# Mutating a minibinder against N-(5'-phosphoribosyl)anthranilate isomerase

The target is bacterial N-(5'-phosphoribosyl)anthranilate isomerase.

Target sequence: MAINVKICGITREEDARLAIDLGAWALGFICYAKSPRYVDAHRIRAIIDSLPRDNKARMVAVFVNADVQTILDVVAISGVDTIQLHGDETASICTELKNLSLWKAFRLYHEGQFKLTEPFTSHVEAFLYDAAVPGKYGGTGHLVDWDLLDKAPRSKPLLVTGGLNPENAVSAWQRFKPLALDLSSGVESSPGIKDADKLNRLFSALAKG

Starting binder: RPLWELSLPEAEERRRQILMDVAKQLIRMKAAALAAIAAGEPLSPKVNPKITPEGHRESIRMYKRMLEELERQR

Here is the predicted structure of the unmutated complex.
Amino acid sequence: MAINVKICGITREEDARLAIDLGAWALGFICYAKSPRYVDAHRIRAIIDSLPRDNKARMVAVFVNADVQTILDVVAISGVDTIQLHGDETASICTELKNLSLWKAFRLYHEGQFKLTEPFTSHVEAFLYDAAVPGKYGGTGHLVDWDLLDKAPRSKPLLVTGGLNPENAVSAWQRFKPLALDLSSGVESSPGIKDADKLNRLFSALAKG
Amino acid sequence: RPLWELSLPEAEERRRQILMDVAKQLIRMKAAALAAIAAGEPLSPKVNPKITPEGHRESIRMYKRMLEELERQR
Repeated sequence: MAINVKICGITREEDARLAIDLGAWALGFICYAKSPRYVDAHRIRAIIDSLPRDNKARMVAVFVNADVQTILDVVAISGVDTIQLHGDETASICTELKNLSLWKAFRLYHEGQFKLTEPFTSHVEAFLYDAAVPGKYGGTGHLVDWDLLDKAPRSKPLLVTGGLNPENAVSAWQRFKPLALDLSSGVESSPGIKDADKLNRLFSALAKG
Repeated sequence: RPLWELSLPEAEERRRQILMDVAKQLIRMKAAALAAIAAGEPLSPKVNPKITPEGHRESIRMYKRMLEELERQR
């Protein structure tokens, strides 16, 4: 069975289709207006509707500090099946999103943050650990400190993100054995535009690993 | 059970039920916003204050149609 791969920051149908054809386990759509990878809910719907109906990939909307109504509107309009909370959200928002498939991301820089995962444990399906860059909410290309990640809680299935690319993905998988690897900028030619050669190299490398 | 552990038919049914619940919650939130606006009362912090009364009404109509369609897909 292939290693699970999430391709995040999808903005175009052709990039979504290529990722699905290569076997992506999940696609991510950035619903944060300050991101160069931002797509609105109607665009997400159009991309999802362009894909084979029998594809098994998870369709993930990524939010940063969004209000409940905004999140719910995007879910209803776009057809995503999973919500990734990637900002400074507290676990209290999860009670307003009950019955939804939720993932919580933490931008790690210090072991003191590990306790922040505890209130989310009963609310989410997975944790995602990302690199911390001041003033940024992902997509920076910076690699997570792997020594720090070795120590991070695994009370929920884990996705590893932050600075992954075709050259380091196998090493990340071998070291952490996560639920999935999550890549965005590491497989792009420019922000929001996936590079077909990089995607092919990524999936080829992971098929061998 | 997490969504990725479900069979395709199970996942489709769970997604249908989630969408129905989401649409119902949105209808309630938007109706409450309209009532608060009409009464001159403060809006909930969970509601985007920039949406006009007509915007809320249009959304309610859309989500009611969505509920009807999802019921037919059973």

All structures and outcomes here are computed predictions, not laboratory measurements.

## Step 1: Lys46→Asn

The binder's loop residue Lys46 forms a salt bridge with target Glu96 and a backbone hydrogen bond with target Gln69. Is Lys46→Asn likely to hurt the interaction?

Prediction: No, it should help. Asn46 gives up the salt bridge, keeps the backbone bond and packs against target Val68, suggesting that a close fit matters more here than positive charge. This design becomes the template, the best so far, on which further mutations are made.

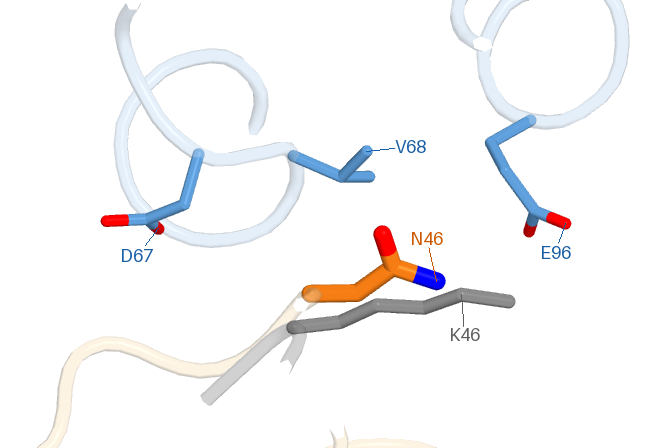
Lys46→Asn near target Asp67, Val68 and Glu96, with the old side chain gray, the new one orange and target residues blue. Each close-up shows one of several predicted models, with close polar atoms joined by dashes; the discussion ignores those that don't recur across predictions.

## Step 2: Leu26→Ile

Leu26, in the binder's first helix, rests against target Leu72 and Asp73. Which way does Leu26→Ile shift affinity?

Prediction: Sharply downward, so the template stays. Ile26 touches only Leu72, and the binder loses both Lys30's salt bridge to Asp73 and Asn46's backbone bond to Gln69. Branching closer to the backbone may unsettle how the helix sits.

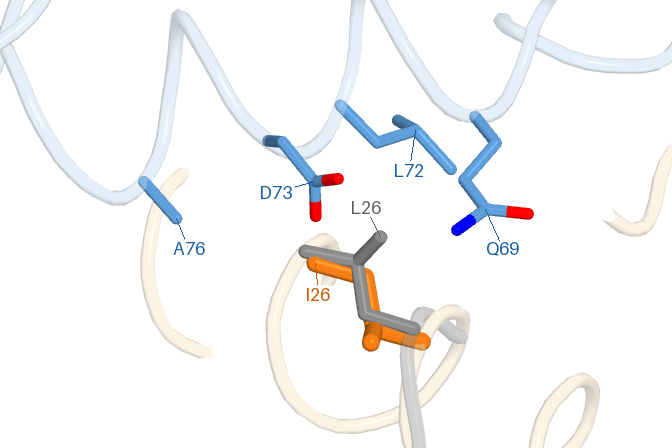
Leu26→Ile near target Gln69, Leu72, Asp73 and Ala76.

## Step 3: Leu19→Phe

Leu19, also in the binder's first helix, contacts target Val75. Would you expect Leu19→Phe to destabilise the complex?

Prediction: Yes, the complex is likely less stable, and the mutation is dropped. Phe19 reaches target Gly79 and Val80 as well as Val75, and binder Val22 also meets Val75. These added contacts do not explain the decline.

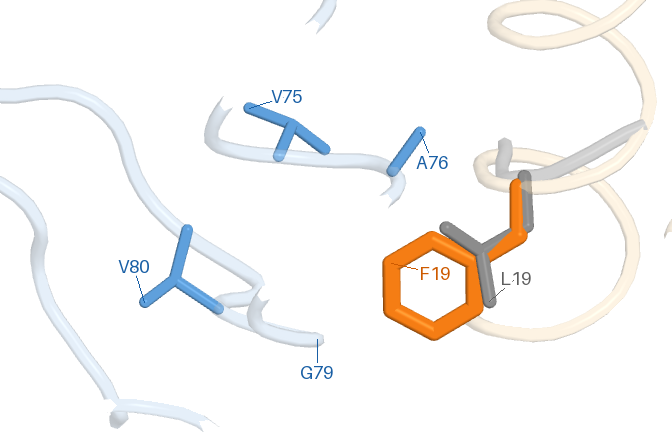
Leu19→Phe near target Val75, Ala76, Gly79 and Val80.

## Step 4: Asp21→Glu

Asp21, in the binder's first helix, only grazes target Asn99. In which direction does Asp21→Glu push binding?

Prediction: Neither way to speak of, and the template stays. Glu21 finds no lasting partner, although binder Leu3 gains a backbone hydrogen bond to target Glu125. Position 21 seems too peripheral for a longer acid to matter.

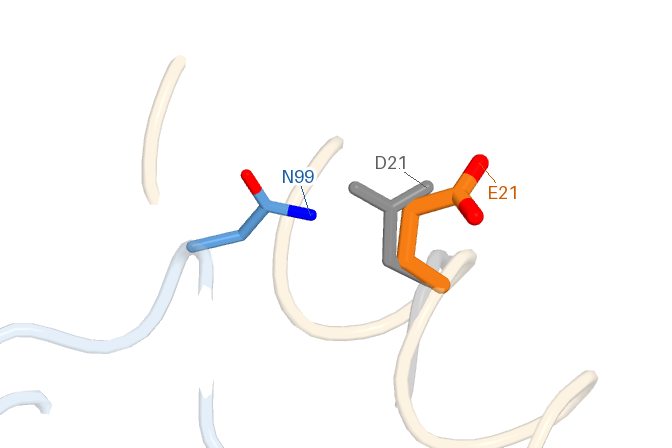
Asp21→Glu near target Asn99.

## Step 5: His56→Leu

His56, in the binder's second helix, brushes target Gln69. What would you expect from His56→Leu?

Prediction: Expect roughly unchanged binding, so His56 remains. Leu56 makes no consistent contact with the target, and the histidine probably had little to lose.

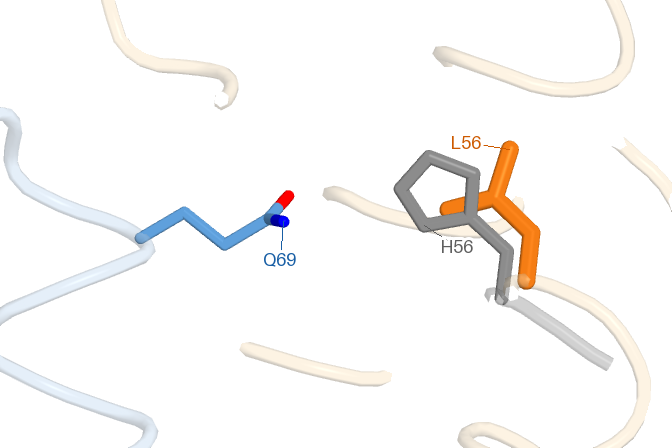
His56→Leu near target Gln69.

## Step 6: Leu3→His

Leu3, in the binder's opening loop, lies against target Arg58, Asp81 and Ser101. Is Leu3→His likely to hurt the interaction?

Prediction: No, it probably stays about the same, and Leu3 is kept. His3 still touches Arg58 and Asp81 and hydrogen-bonds to Ser101, while binder Arg15 stops packing against Asp81. Gain and loss may cancel on this polar patch.

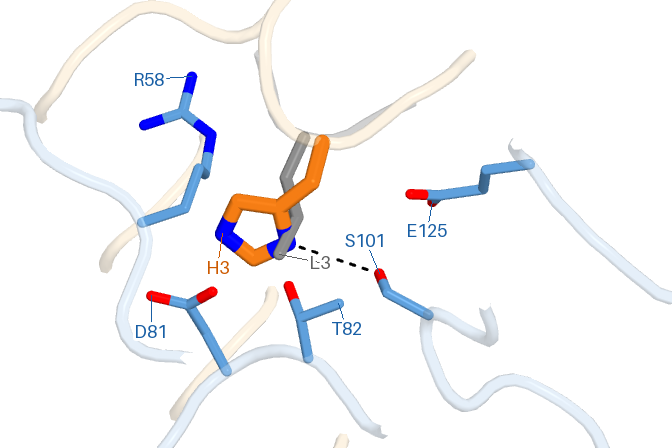
Leu3→His near target Arg58, Asp81, Thr82, Ser101 and Glu125.

## Step 7: Gln25→Trp

Gln25, in the binder's first helix, packs against target Leu72 and hydrogen-bonds to the backbone of target Glu96. Which way does Gln25→Trp shift affinity?

Prediction: Steeply downward, and the template stands. Trp25 contacts Leu72, Glu96 and Leu97 on the target, and binder Asn46 gains a hydrogen bond to Glu96, but glutamine's bond to the target backbone is gone. The site probably suits a slim amide better than a bulky ring.

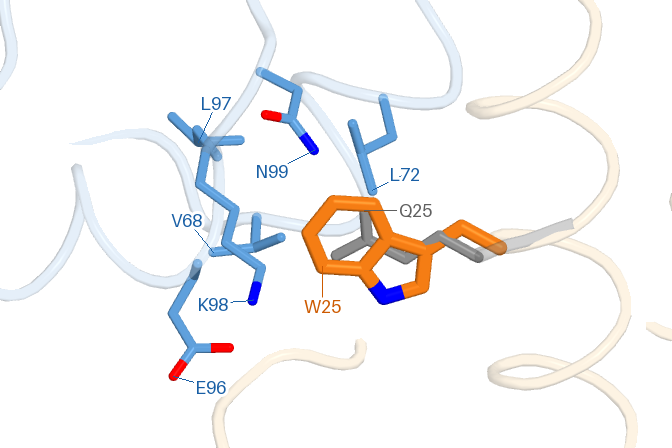
Gln25→Trp near target Val68, Leu72, Glu96, Leu97, Lys98 and Asn99.

## Step 8: Asn46→Asp

The binder's Asn46 touches target Val68 and shares a backbone hydrogen bond with target Gln69. Would you expect Asn46→Asp to destabilise the complex?

Prediction: Yes, it is likely destabilised, so Asn46 stays. Asp46 still touches Val68, but loses the backbone bond and puts a negative charge near target Glu96. Since the two side chains are almost identical in shape, repulsion is the likely cause.

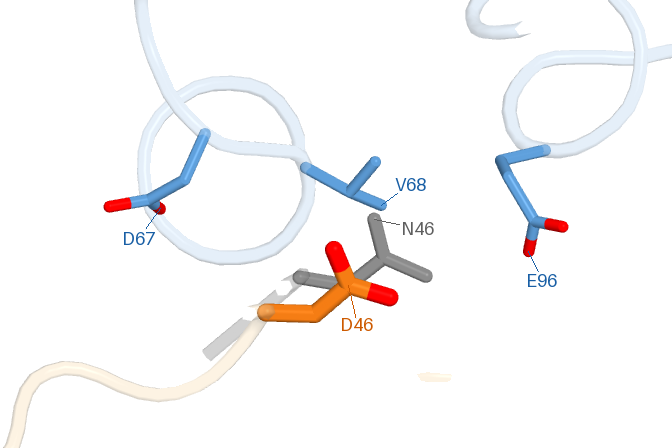
Asn46→Asp near target Asp67, Val68 and Glu96.

## Step 9: Asp21→Thr

The binder's Asp21 has only its faint contact with target Asn99. In which direction does Asp21→Thr push binding?

Prediction: It stays about where it was, and the template is unchanged. Thr21 likewise just skims Asn99. Neither lengthening this side chain nor removing its charge appears to matter.

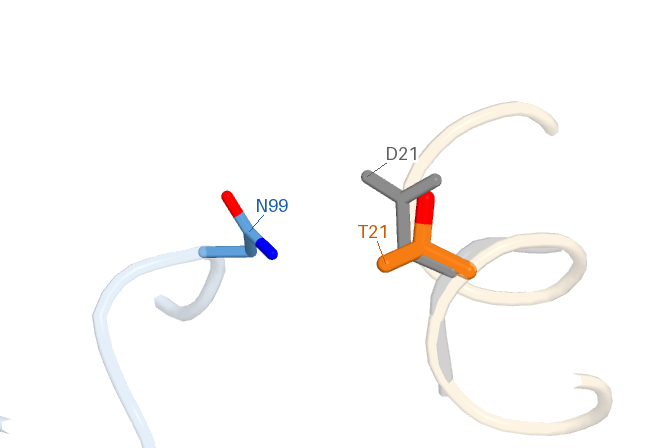
Asp21→Thr near target Asn99.

## Step 10: Leu26→Phe

The binder's Leu26 sits against Leu72 and Asp73 in a target helix. What would you expect from Leu26→Phe?

Prediction: Expect much weaker binding, so Leu26 is retained. The variant cannot be placed reliably on the target, leaving its contacts unknown. With isoleucine also faring badly, the site seems to need leucine's shape and not merely a hydrophobic group.

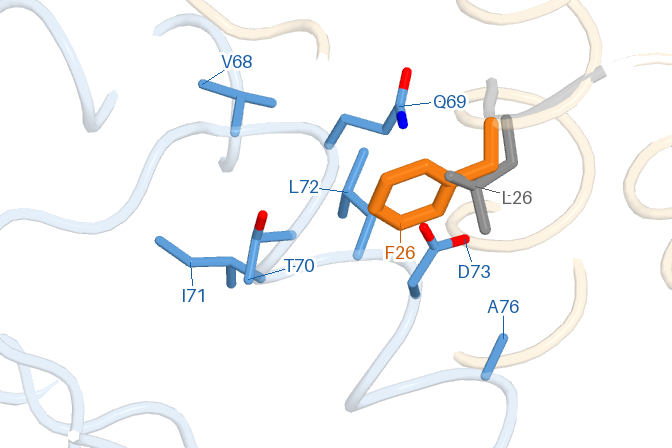
Leu26→Phe overlaid on the template's pose, near target Val68, Gln69, Leu72, Asp73 and Ala76.

## Step 11: Tyr63→Leu

Tyr63, in the binder's second helix, hydrogen-bonds to target Asp73 and packs against target Ala76. Is Tyr63→Leu likely to hurt the interaction?

Prediction: No, it should help, and this design becomes the template. Leu63 loses the hydrogen bond and scarcely reaches Ala76, while binder Val22 gains contact with target Val75. Removing the ring may let the first helix settle better, though that same Val22 contact accompanied a decline in step 3.

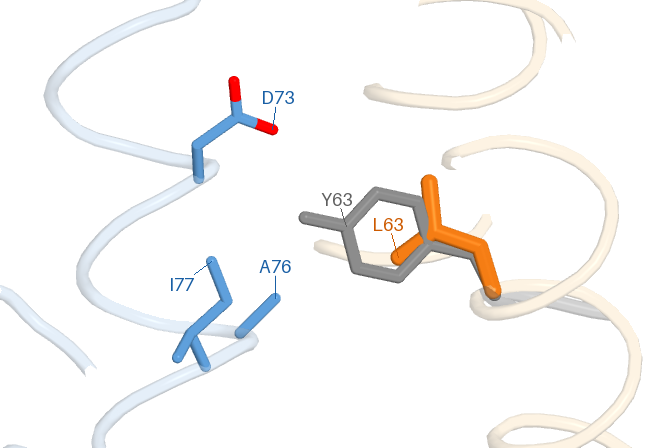
Tyr63→Leu near target Asp73, Ala76 and Ile77.

## Step 12: Leu8→Ile

Leu8, early in the binder's first helix, lightly touches Asp54 and Asn55 in a target loop. Which way does Leu8→Ile shift affinity?

Prediction: In neither direction appreciably, so Leu8 stays. Ile8 leans on target Lys56 instead. This polar loop probably offers little to either hydrophobic side chain.

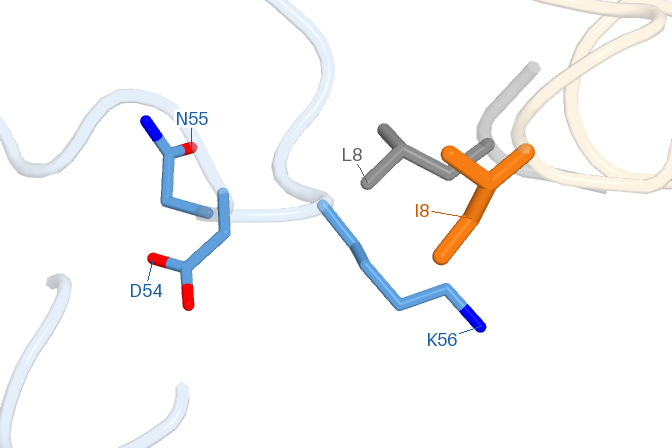
Leu8→Ile near target Asp54, Asn55 and Lys56.

## Step 13: Leu19→Phe

In the template that now carries Leu63, binder Leu19 still contacts target Val75. Would you expect Leu19→Phe to destabilise this complex?

Prediction: No, stability likely stays about the same, and Leu19 is kept. Phe19 again reaches target Val75, Gly79 and Val80, and binder Arg15 is no longer close to the like charge of target Arg58. The contrast with step 3 suggests that the ring's cost depends on the rest of the binder, but it helps in neither setting.

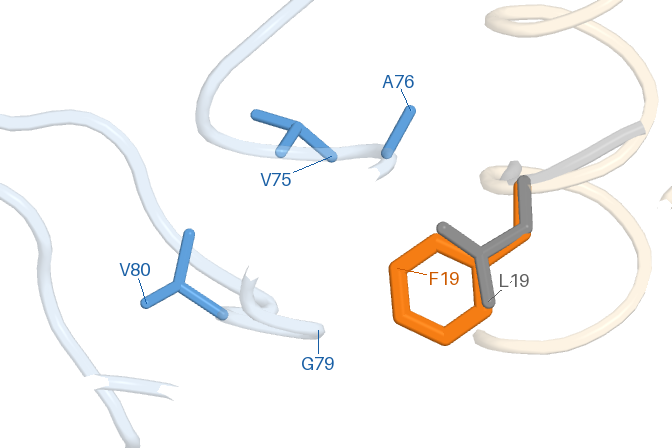
Leu19→Phe near target Val75, Ala76, Gly79 and Val80.

## Step 14: Asn46→His

The binder's Asn46 now packs against target Val68 and Glu96, alongside its backbone bond to Gln69. In which direction does Asn46→His push binding?

Prediction: It holds roughly steady, and Asn46 remains. His46 preserves all these contacts. Being polar and mostly uncharged, histidine can plausibly fill asparagine's role.

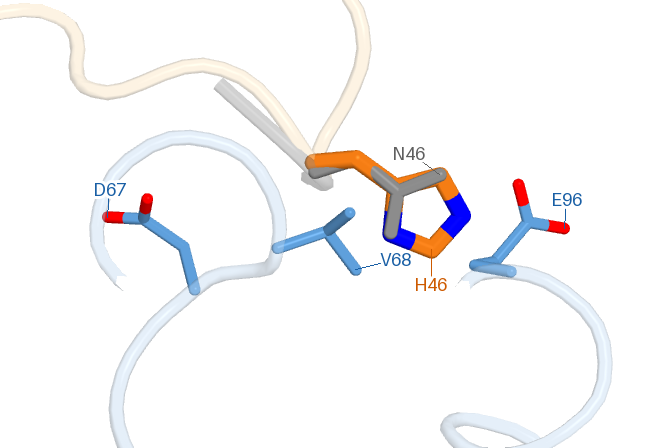
Asn46→His near target Asp67, Val68 and Glu96.

## Step 15: Ile51→Thr

Ile51, in the loop between the binder's helices, makes only glancing contact with target Gln69. What would you expect from Ile51→Thr?

Prediction: Expect stronger binding, and the mutation is kept. Thr51 hydrogen-bonds to Gln69. Threonine retains isoleucine's branching but adds a hydroxyl, which likely makes it a better partner for the glutamine's amide.

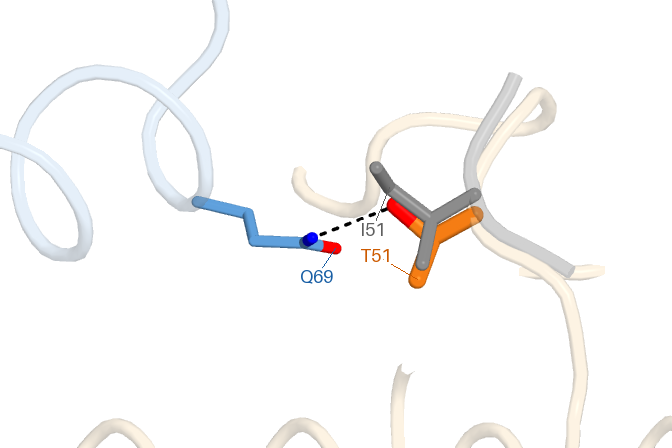
Ile51→Thr near target Gln69.

## What the target wants

The best design carries Lys46→Asn/Ile51→Thr/Tyr63→Leu. It is predicted to bind far better than the starting binder, with a confidently modelled interface.

Final binder: RPLWELSLPEAEERRRQILMDVAKQLIRMKAAALAAIAAGEPLSPNVNPKTTPEGHRESIRMLKRMLEELERQR

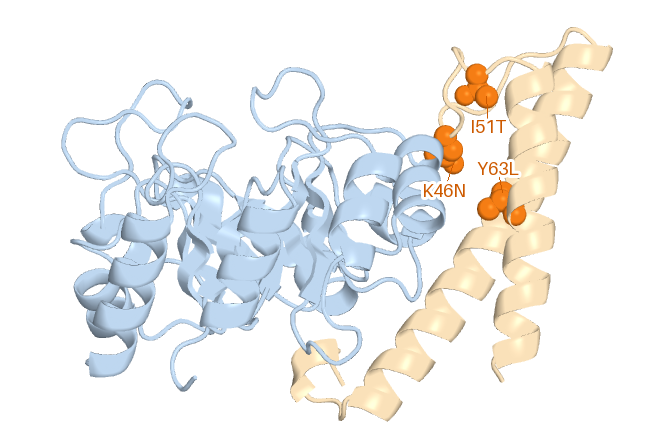
The final complex, with the target pale blue, the binder pale orange and side chains that differ from the start as orange spheres.

The predictions favor a close fit along the target helix from Val68 to Ala76. The binder needs leucine at 26, against target Leu72 and Asp73, and a slim polar residue such as glutamine at 25 to reach the backbone of target Glu96. Target Gln69 takes hydrogen bonds from binder positions 46, 48 and 51, with asparagine or histidine favored at 46 and threonine at 51. Leucine suffices at 19 and is preferred to tyrosine at 63.

Other modelled contacts go untested. Binder Val22, Met29 and Met66 pack along the same target helix, Lys30 and Arg15 form salt bridges with target Asp73 and Asp81, and Trp4 lies against a patch that includes target Trp25, Trp103, Pro157 and Leu179.

The predictions argue against isoleucine or phenylalanine at binder position 26, tryptophan at 25 and a negative charge at 46, while the mutations tried at 3, 8, 21 and 56 make little difference. Extra contacts from a larger ring bring no predicted gain, and giving up a salt bridge or hydrogen bond sometimes does.